# Design review of a minibinder against a bdelloid DUF985 protein

This site on a DUF985 domain-containing protein from Bdelloidea poses a problem of mixed chemistry. Prolines and aromatic rings lie among acidic and basic side chains, so a binder has to cover nonpolar surface while accommodating the charges around it. All structures and binding outcomes described here are computed, and none was measured in an experiment.

Target sequence: MIQVLMTNKPKNKQGDDWICLLNLKPHPEGGFYSETYVSDDQCVLERYNKQVRSCSGAIYYLLKLPESPISVFHRIKADEMWHFYSGLPLFIHVLDEQDSSYTKHILTSDLTVDINARPQILVPHGKWFAAEIIKTNMDDTMDNYTLCGCTCMPGFDYKDFECAKRSYLIEKFPNFKDLIILLTPVE

Starting binder, 65 residues: MTKEEMEKRLQELFQQAIDVSMRERANGGISFSKLPDEGLSPDGLEFRRIMAEFFKLAKEVRKLD

The two are predicted to dock like this:
Amino acid sequence: MIQVLMTNKPKNKQGDDWICLLNLKPHPEGGFYSETYVSDDQCVLERYNKQVRSCSGAIYYLLKLPESPISVFHRIKADEMWHFYSGLPLFIHVLDEQDSSYTKHILTSDLTVDINARPQILVPHGKWFAAEIIKTNMDDTMDNYTLCGCTCMPGFDYKDFECAKRSYLIEKFPNFKDLIILLTPVE
Amino acid sequence: MTKEEMEKRLQELFQQAIDVSMRERANGGISFSKLPDEGLSPDGLEFRRIMAEFFKLAKEVRKLD
Repeated sequence: MIQVLMTNKPKNKQGDDWICLLNLKPHPEGGFYSETYVSDDQCVLERYNKQVRSCSGAIYYLLKLPESPISVFHRIKADEMWHFYSGLPLFIHVLDEQDSSYTKHILTSDLTVDINARPQILVPHGKWFAAEIIKTNMDDTMDNYTLCGCTCMPGFDYKDFECAKRSYLIEKFPNFKDLIILLTPVE
Repeated sequence: MTKEEMEKRLQELFQQAIDVSMRERANGGISFSKLPDEGLSPDGLEFRRIMAEFFKLAKEVRKLD
């Protein structure tokens, strides 16, 4: 009965272990992050009104239960690619003001979760997006986190970071009121 | 304020929000909360105040672009 294995300590690391190992810090949108790359090259793009940005950047990003399972609806001017690394699957919700559309993605490497799940998902610039851990049956051996990477092109700049106002999103997307309430802060 | 002064203030506010959240990391950190103000810790209230100022100022800066 050297079941050190299955019943005592899961092989997967707990979210707090990742936060310590990777020196992650809280992000204002929710979750925890650390910058792993910021390009020394600078880019000038038409959609930035010729303002200069780093050409690219990347972070580790982590959501964890129970205290930070959600990245609230926000947008940036960069394209953002999400890369799954470890843990629970993640919904990525995208709202597009141009056509009033909603897209739901599932980020994971475990295709048994959903046939449409993918380990890499692009969120195009200028769209509202949010994320939440897909909670499964929980016991002591289950992961309590999602670890992923996010790459941005151009690199992230806090000046472009915008969290959605709940009332604004409900006005623009009235058919998604319950989702928006779930994934926005209290006003 | 000039645009440059506003942008510097945005950077300061963003860093202040991170710093406030770091003070509560032993308790799981601070993120956006669905609680009313009365349910928040002093650091939770400070975080909410900082982010409100940040987004208000960011909106003003974007108008100058």

The binder meets the target with two helices, the loop between them and its C-terminal end. Each candidate is made from the best design so far, called the parent, and is compared with it.

1. The first candidate has lysine in place of Phe54, a residue of the binder's second helix that rests against target Tyr158 and Phe161. Predicted affinity falls, and the parent stays. The variant cannot be placed reliably on the target, but a flexible, charged side chain is probably a poor substitute for a ring beside two aromatic residues.

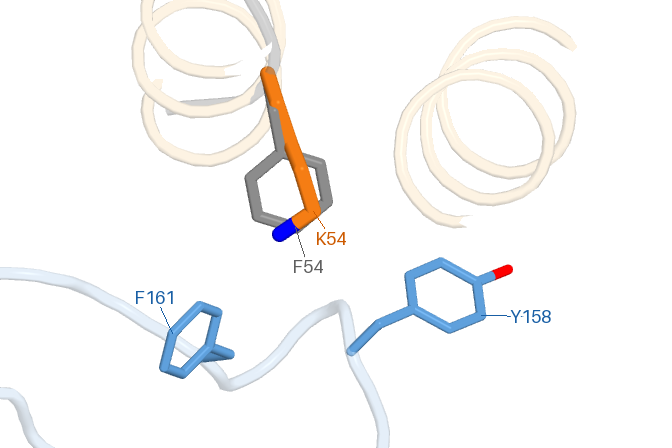
Lysine (orange) in place of binder Phe54 (gray), laid onto the parent's pose, with target Tyr158 and Phe161 (blue). The close-ups each come from a single predicted structure, whose polar contacts are dashed; a bond that most other predictions lack is treated as absent in the text.

2. Isoleucine goes in place of both Phe14 and Leu35. Phe14, in the first helix, contacts target Pro28, Phe156, Tyr158 and Phe161, while Leu35 in the loop only grazes target Val186. The pair is predicted to be harmful and is dropped. No dependable bound structure emerges. Losing the well-surrounded ring seems the likelier cause, though the two changes are not tested separately.

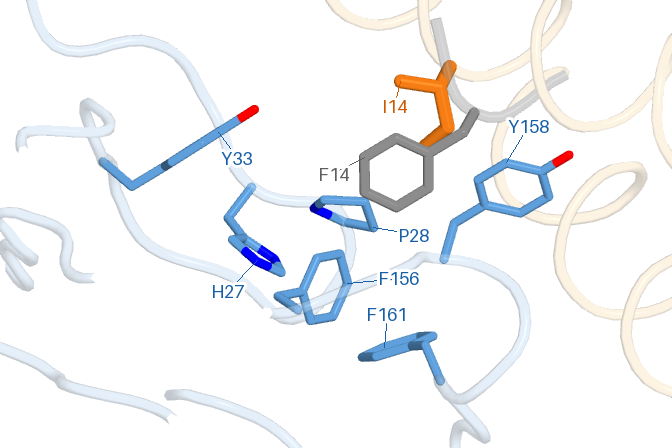
Isoleucine in place of binder Phe14, with target residues including Pro28, Phe156, Tyr158 and Phe161.

3. Glutamate in place of Phe14 brings an acid to the same cluster of target proline and aromatic rings. This is expected to hurt, so phenylalanine remains. The new contacts are uncertain, but burying a carboxylate among nonpolar groups would presumably cost it its water with little in return.

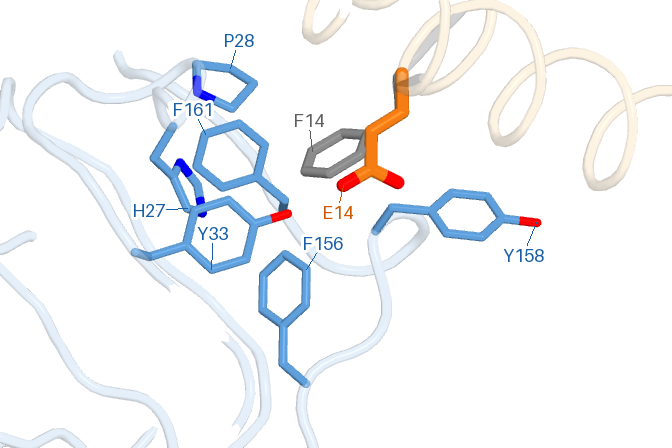
Glutamate in place of binder Phe14, laid onto the parent's pose near target Pro28, Phe156, Tyr158 and Phe161.

4. This candidate has methionine in place of Lys34, a loop residue that hydrogen-bonds to the backbone of target Ile181 and Leu182 and lies close to the like charge of target Arg166. The result is a large predicted gain, and the candidate becomes the parent. Met34 settles against target Val72, Leu183, Thr184 and Pro185. Binder Pro36 now reaches target Val186 and binder Val61 reaches target Lys159, while binder Glu7 and Leu10 give up some contact around target Tyr158. Relief of charge repulsion and added nonpolar packing may both contribute.

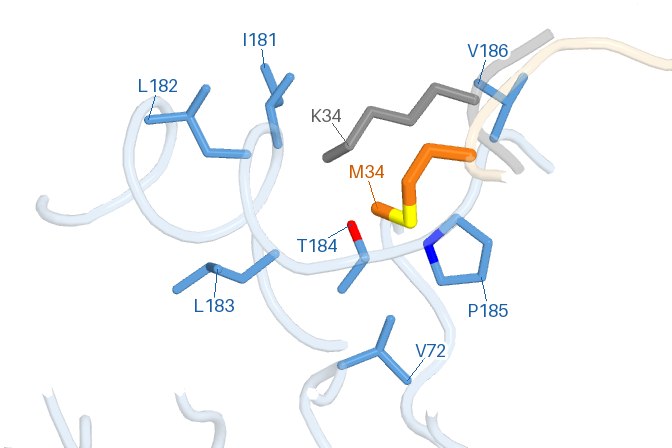
Methionine in place of binder Lys34, with target Val72 and the stretch from Ile181 to Val186.

5. Two changes come together in the first helix, methionine in place of Phe14 and lysine in place of Arg25. In this parent, Phe14 touches target Pro28, Tyr158 and Phe161. Arg25 forms salt bridges with target Asp16 and Glu67, leans on target Phe32 and sits near target Lys64. Predicted affinity falls sharply, and neither change is kept. No bound arrangement is well defined. Either change could be responsible, since methionine lacks the flat ring and lysine lacks arginine's broad group for bridging acids.

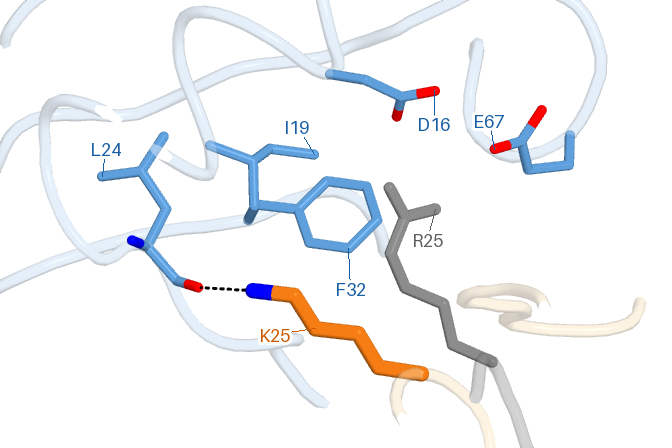
Lysine in place of binder Arg25, with target residues including Asp16, Phe32 and Glu67.

6. Lysine is tried in place of Ala58, which sits in the second helix and just brushes target Lys159. A large predicted loss leaves the parent unchanged. The variant has no reliable placement, but a long cationic side chain could crowd this spot and repel the target's lysine.

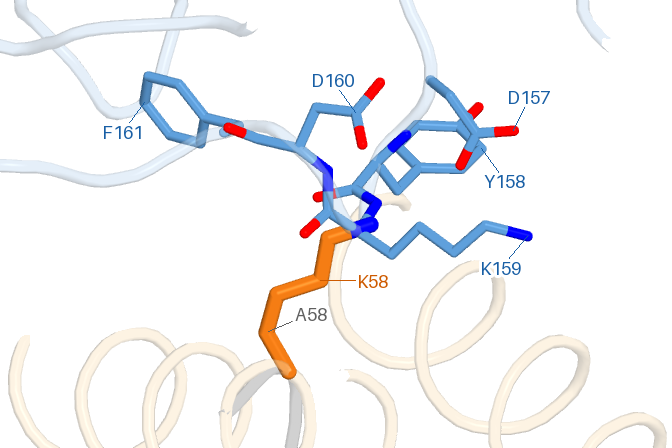
Lysine in place of binder Ala58, laid onto the parent's pose beside target Asp157 through Phe161.

7. Glutamate in place of Gln11 alters a first-helix residue that lies against target Tyr158. The change is predicted to be very harmful and is set aside. Glu11 still touches that tyrosine. Binder Glu7 loses its salt bridge to target Lys159, although it gains other contacts, and binder Phe32 leaves target Pro28. An added charge may be unwelcome beside the ring, but these shifts do not clearly explain so large an effect.

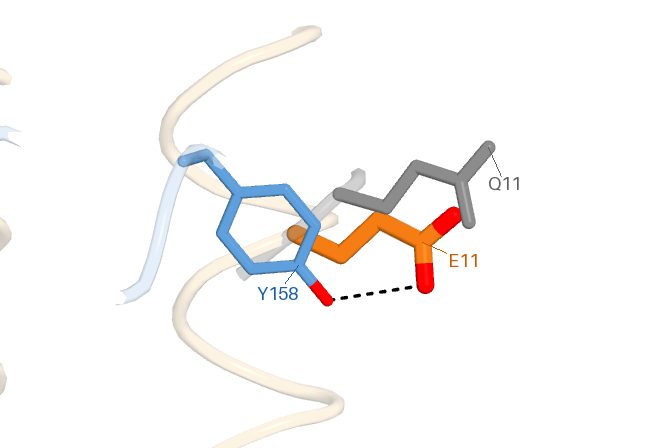
Glutamate in place of binder Gln11, with target Tyr158.

8. Alanine goes in place of Ser33, a loop residue with no consistent target contact. This is expected to hurt considerably, and serine is retained. Ala33 lightly touches target Pro185 and Val186, while binder Phe32 loses contact with target Pro28 and Gly30. The serine may help shape the loop, since its direct contacts offer no explanation.

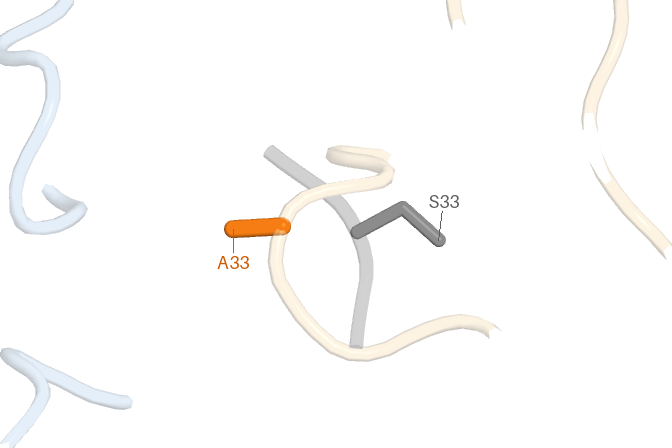
Alanine in place of binder Ser33, with no target residue close enough to be drawn.

9. The next candidate has glycine in place of Leu10, which rests on target Lys159 from the first helix. Predicted affinity falls steeply, so the parent stands. No trustworthy complex is obtained. Glycine removes the side chain and tends to destabilize helices, and either effect could matter.

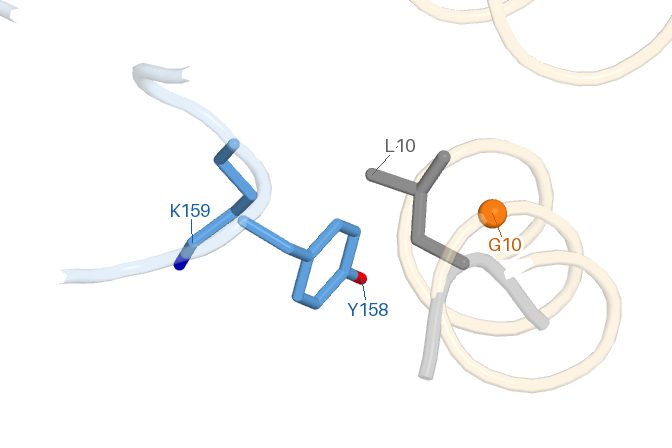
Glycine in place of binder Leu10, with target Tyr158 and Lys159.

10. Glutamate is put in place of both Leu10, which contacts target Lys159, and Ser31, a loop residue against target Phe32. Together they bring a large predicted loss and are discarded. The binding geometry is unresolved. Lost leucine packing would fit the glycine result too, but an acid beside the target's ring could also be at fault.

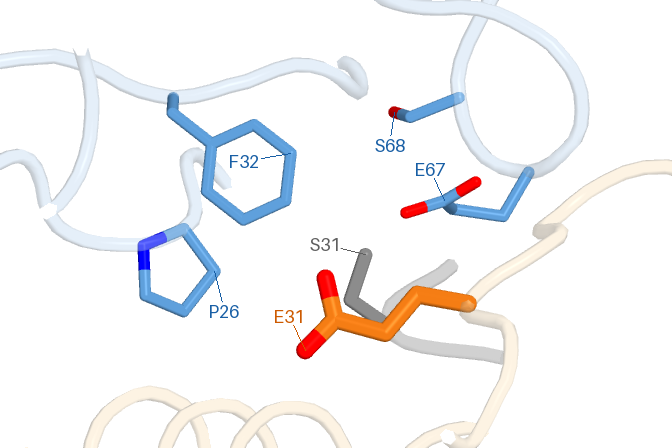
Glutamate in place of binder Ser31, with target Pro26, Phe32, Glu67 and Ser68.

11. Methionine in place of Phe14 is now tried alone, removing the ring that meets target Pro28, Tyr158 and Phe161. It is predicted to be strongly harmful and is not carried forward. The bound position is again uncertain. This change is enough to account for candidate 5, leaving the effect of lysine at binder position 25 unknown. Taken with isoleucine and glutamate, it suggests that position 14 needs aromatic shape as well as nonpolar character.

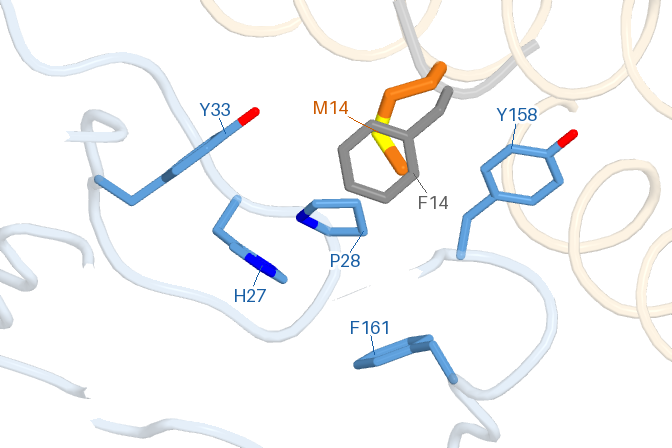
Methionine in place of binder Phe14, with target His27, Pro28, Tyr33, Tyr158 and Phe161.

12. Serine goes in place of Asp65, the binder's C-terminal residue, which touches and hydrogen-bonds to target Gln51. The predicted loss is large, and aspartate stays. The serine's contacts cannot be assigned with confidence. A shorter, neutral side chain may hold less well in a region that includes target Arg53 and Lys159.

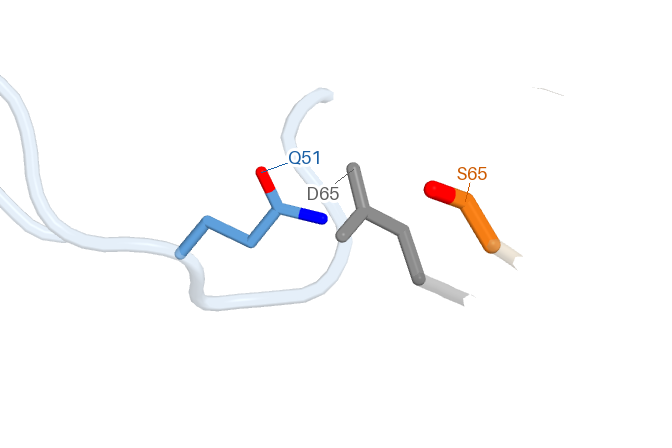
Serine in place of binder Asp65, with target Gln51.

13. Glutamate in place of Asp65 lengthens that same partner of target Gln51 by one carbon. Predicted affinity rises, and this candidate becomes the parent, with Met34 retained. Glu65 still touches target Gln51, makes a backbone hydrogen bond to target Asn49 and forms salt bridges with target Arg53 and Lys159. Binder Ala58 also closes onto that lysine. The extra reach to basic residues apparently outweighs the nearness of target Asp160, and a role for charge would fit the serine result.

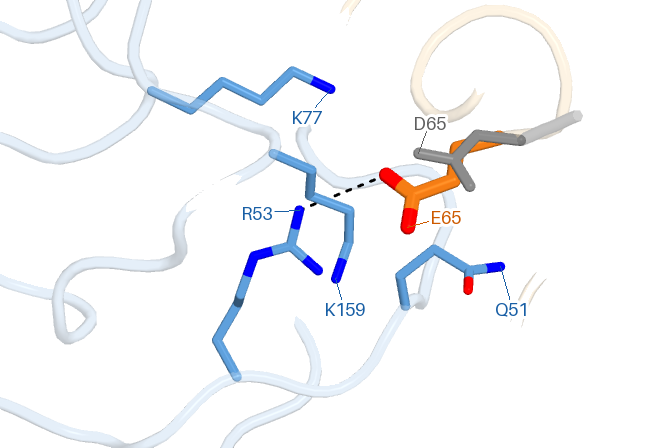
Glutamate in place of binder Asp65, with target Gln51, Arg53, Lys77 and Lys159.

14. The first helix receives asparagine in place of Lys3 and phenylalanine in place of Ile18. Lys3 hydrogen-bonds to target Gln51, and Ile18 fits against target Lys25 and Tyr33. The combination is expected to hurt badly and is dropped. No clear binding mode remains. The ring may be too bulky or the hydrogen bond may be missed, and this pair cannot distinguish the two.

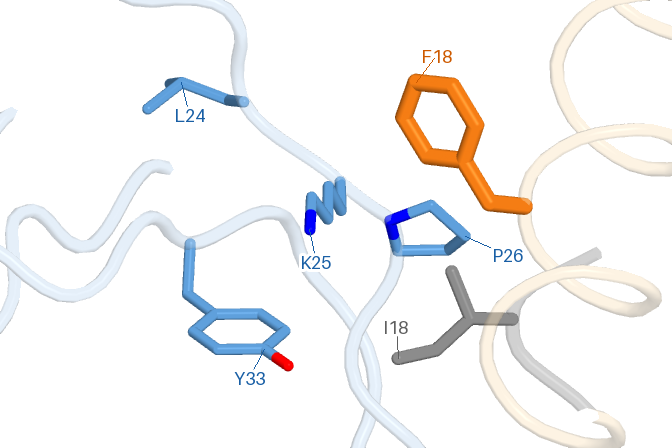
Phenylalanine in place of binder Ile18, with target Leu24, Lys25, Pro26 and Tyr33.

15. The loop receives glutamate in place of Ile30, which only skims target Glu67, and glutamine in place of Asp37, which has no stable target contact. The pair is predicted to be helpful, and both changes are kept. Glu30 lies against target Glu67, and Gln37 grazes target Val186. Binder Phe32 gains contact with target Phe32 and Ser68, while binder Met34 loses target Thr184 and binder Arg25 approaches target Lys64. Two neighbouring acids do not readily explain a gain. The loop may simply sit better, and neither change can be credited alone.

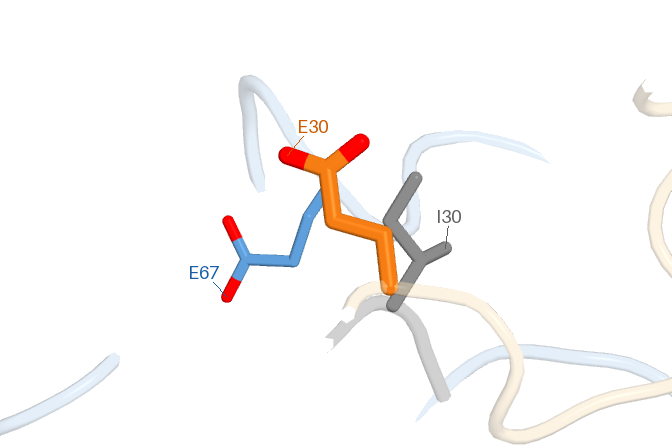
Glutamate in place of binder Ile30, with target Glu67.

Candidate 15 is the best design overall. It carries Glu30, Met34, Gln37 and Glu65, its interface is modelled with confidence, and its predicted binding is far better than that of the start.

Final sequence: MTKEEMEKRLQELFQQAIDVSMRERANGGESFSMLPQEGLSPDGLEFRRIMAEFFKLAKEVRKLE

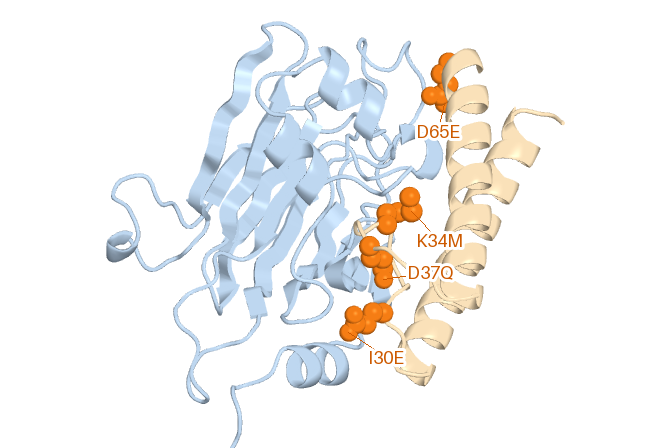
The final complex, with the target in pale blue, the binder in pale orange and the side chains that differ from the start as orange spheres.

The predictions favor a nonpolar centre built on binder Phe14 and Phe54, both facing target Tyr158 and Phe161, with Phe14 also covering target Pro28. Leucine at 10, neutral glutamine at 11 and a small residue at 58 are preferred over the alternatives tried. Binder Phe47, Met51 and Phe55 extend this surface in the model but are untested.

In the binder's loop, the predictions favor serine at 33 and an uncharged, nonpolar side chain at 34. In the final model, Met34 touches target Pro28 and Pro185 and shares a backbone hydrogen bond with the former. Glu30 and Gln37 are supported only as a pair. At the C terminus, the preference is for an acid long enough to reach target Arg53 and Lys159. The changes predicted to be worth avoiding are non-aromatic residues at binder position 14, lysine at 34, 54 or 58, glycine at 10, glutamate at 11, alanine at 33 and serine at 65.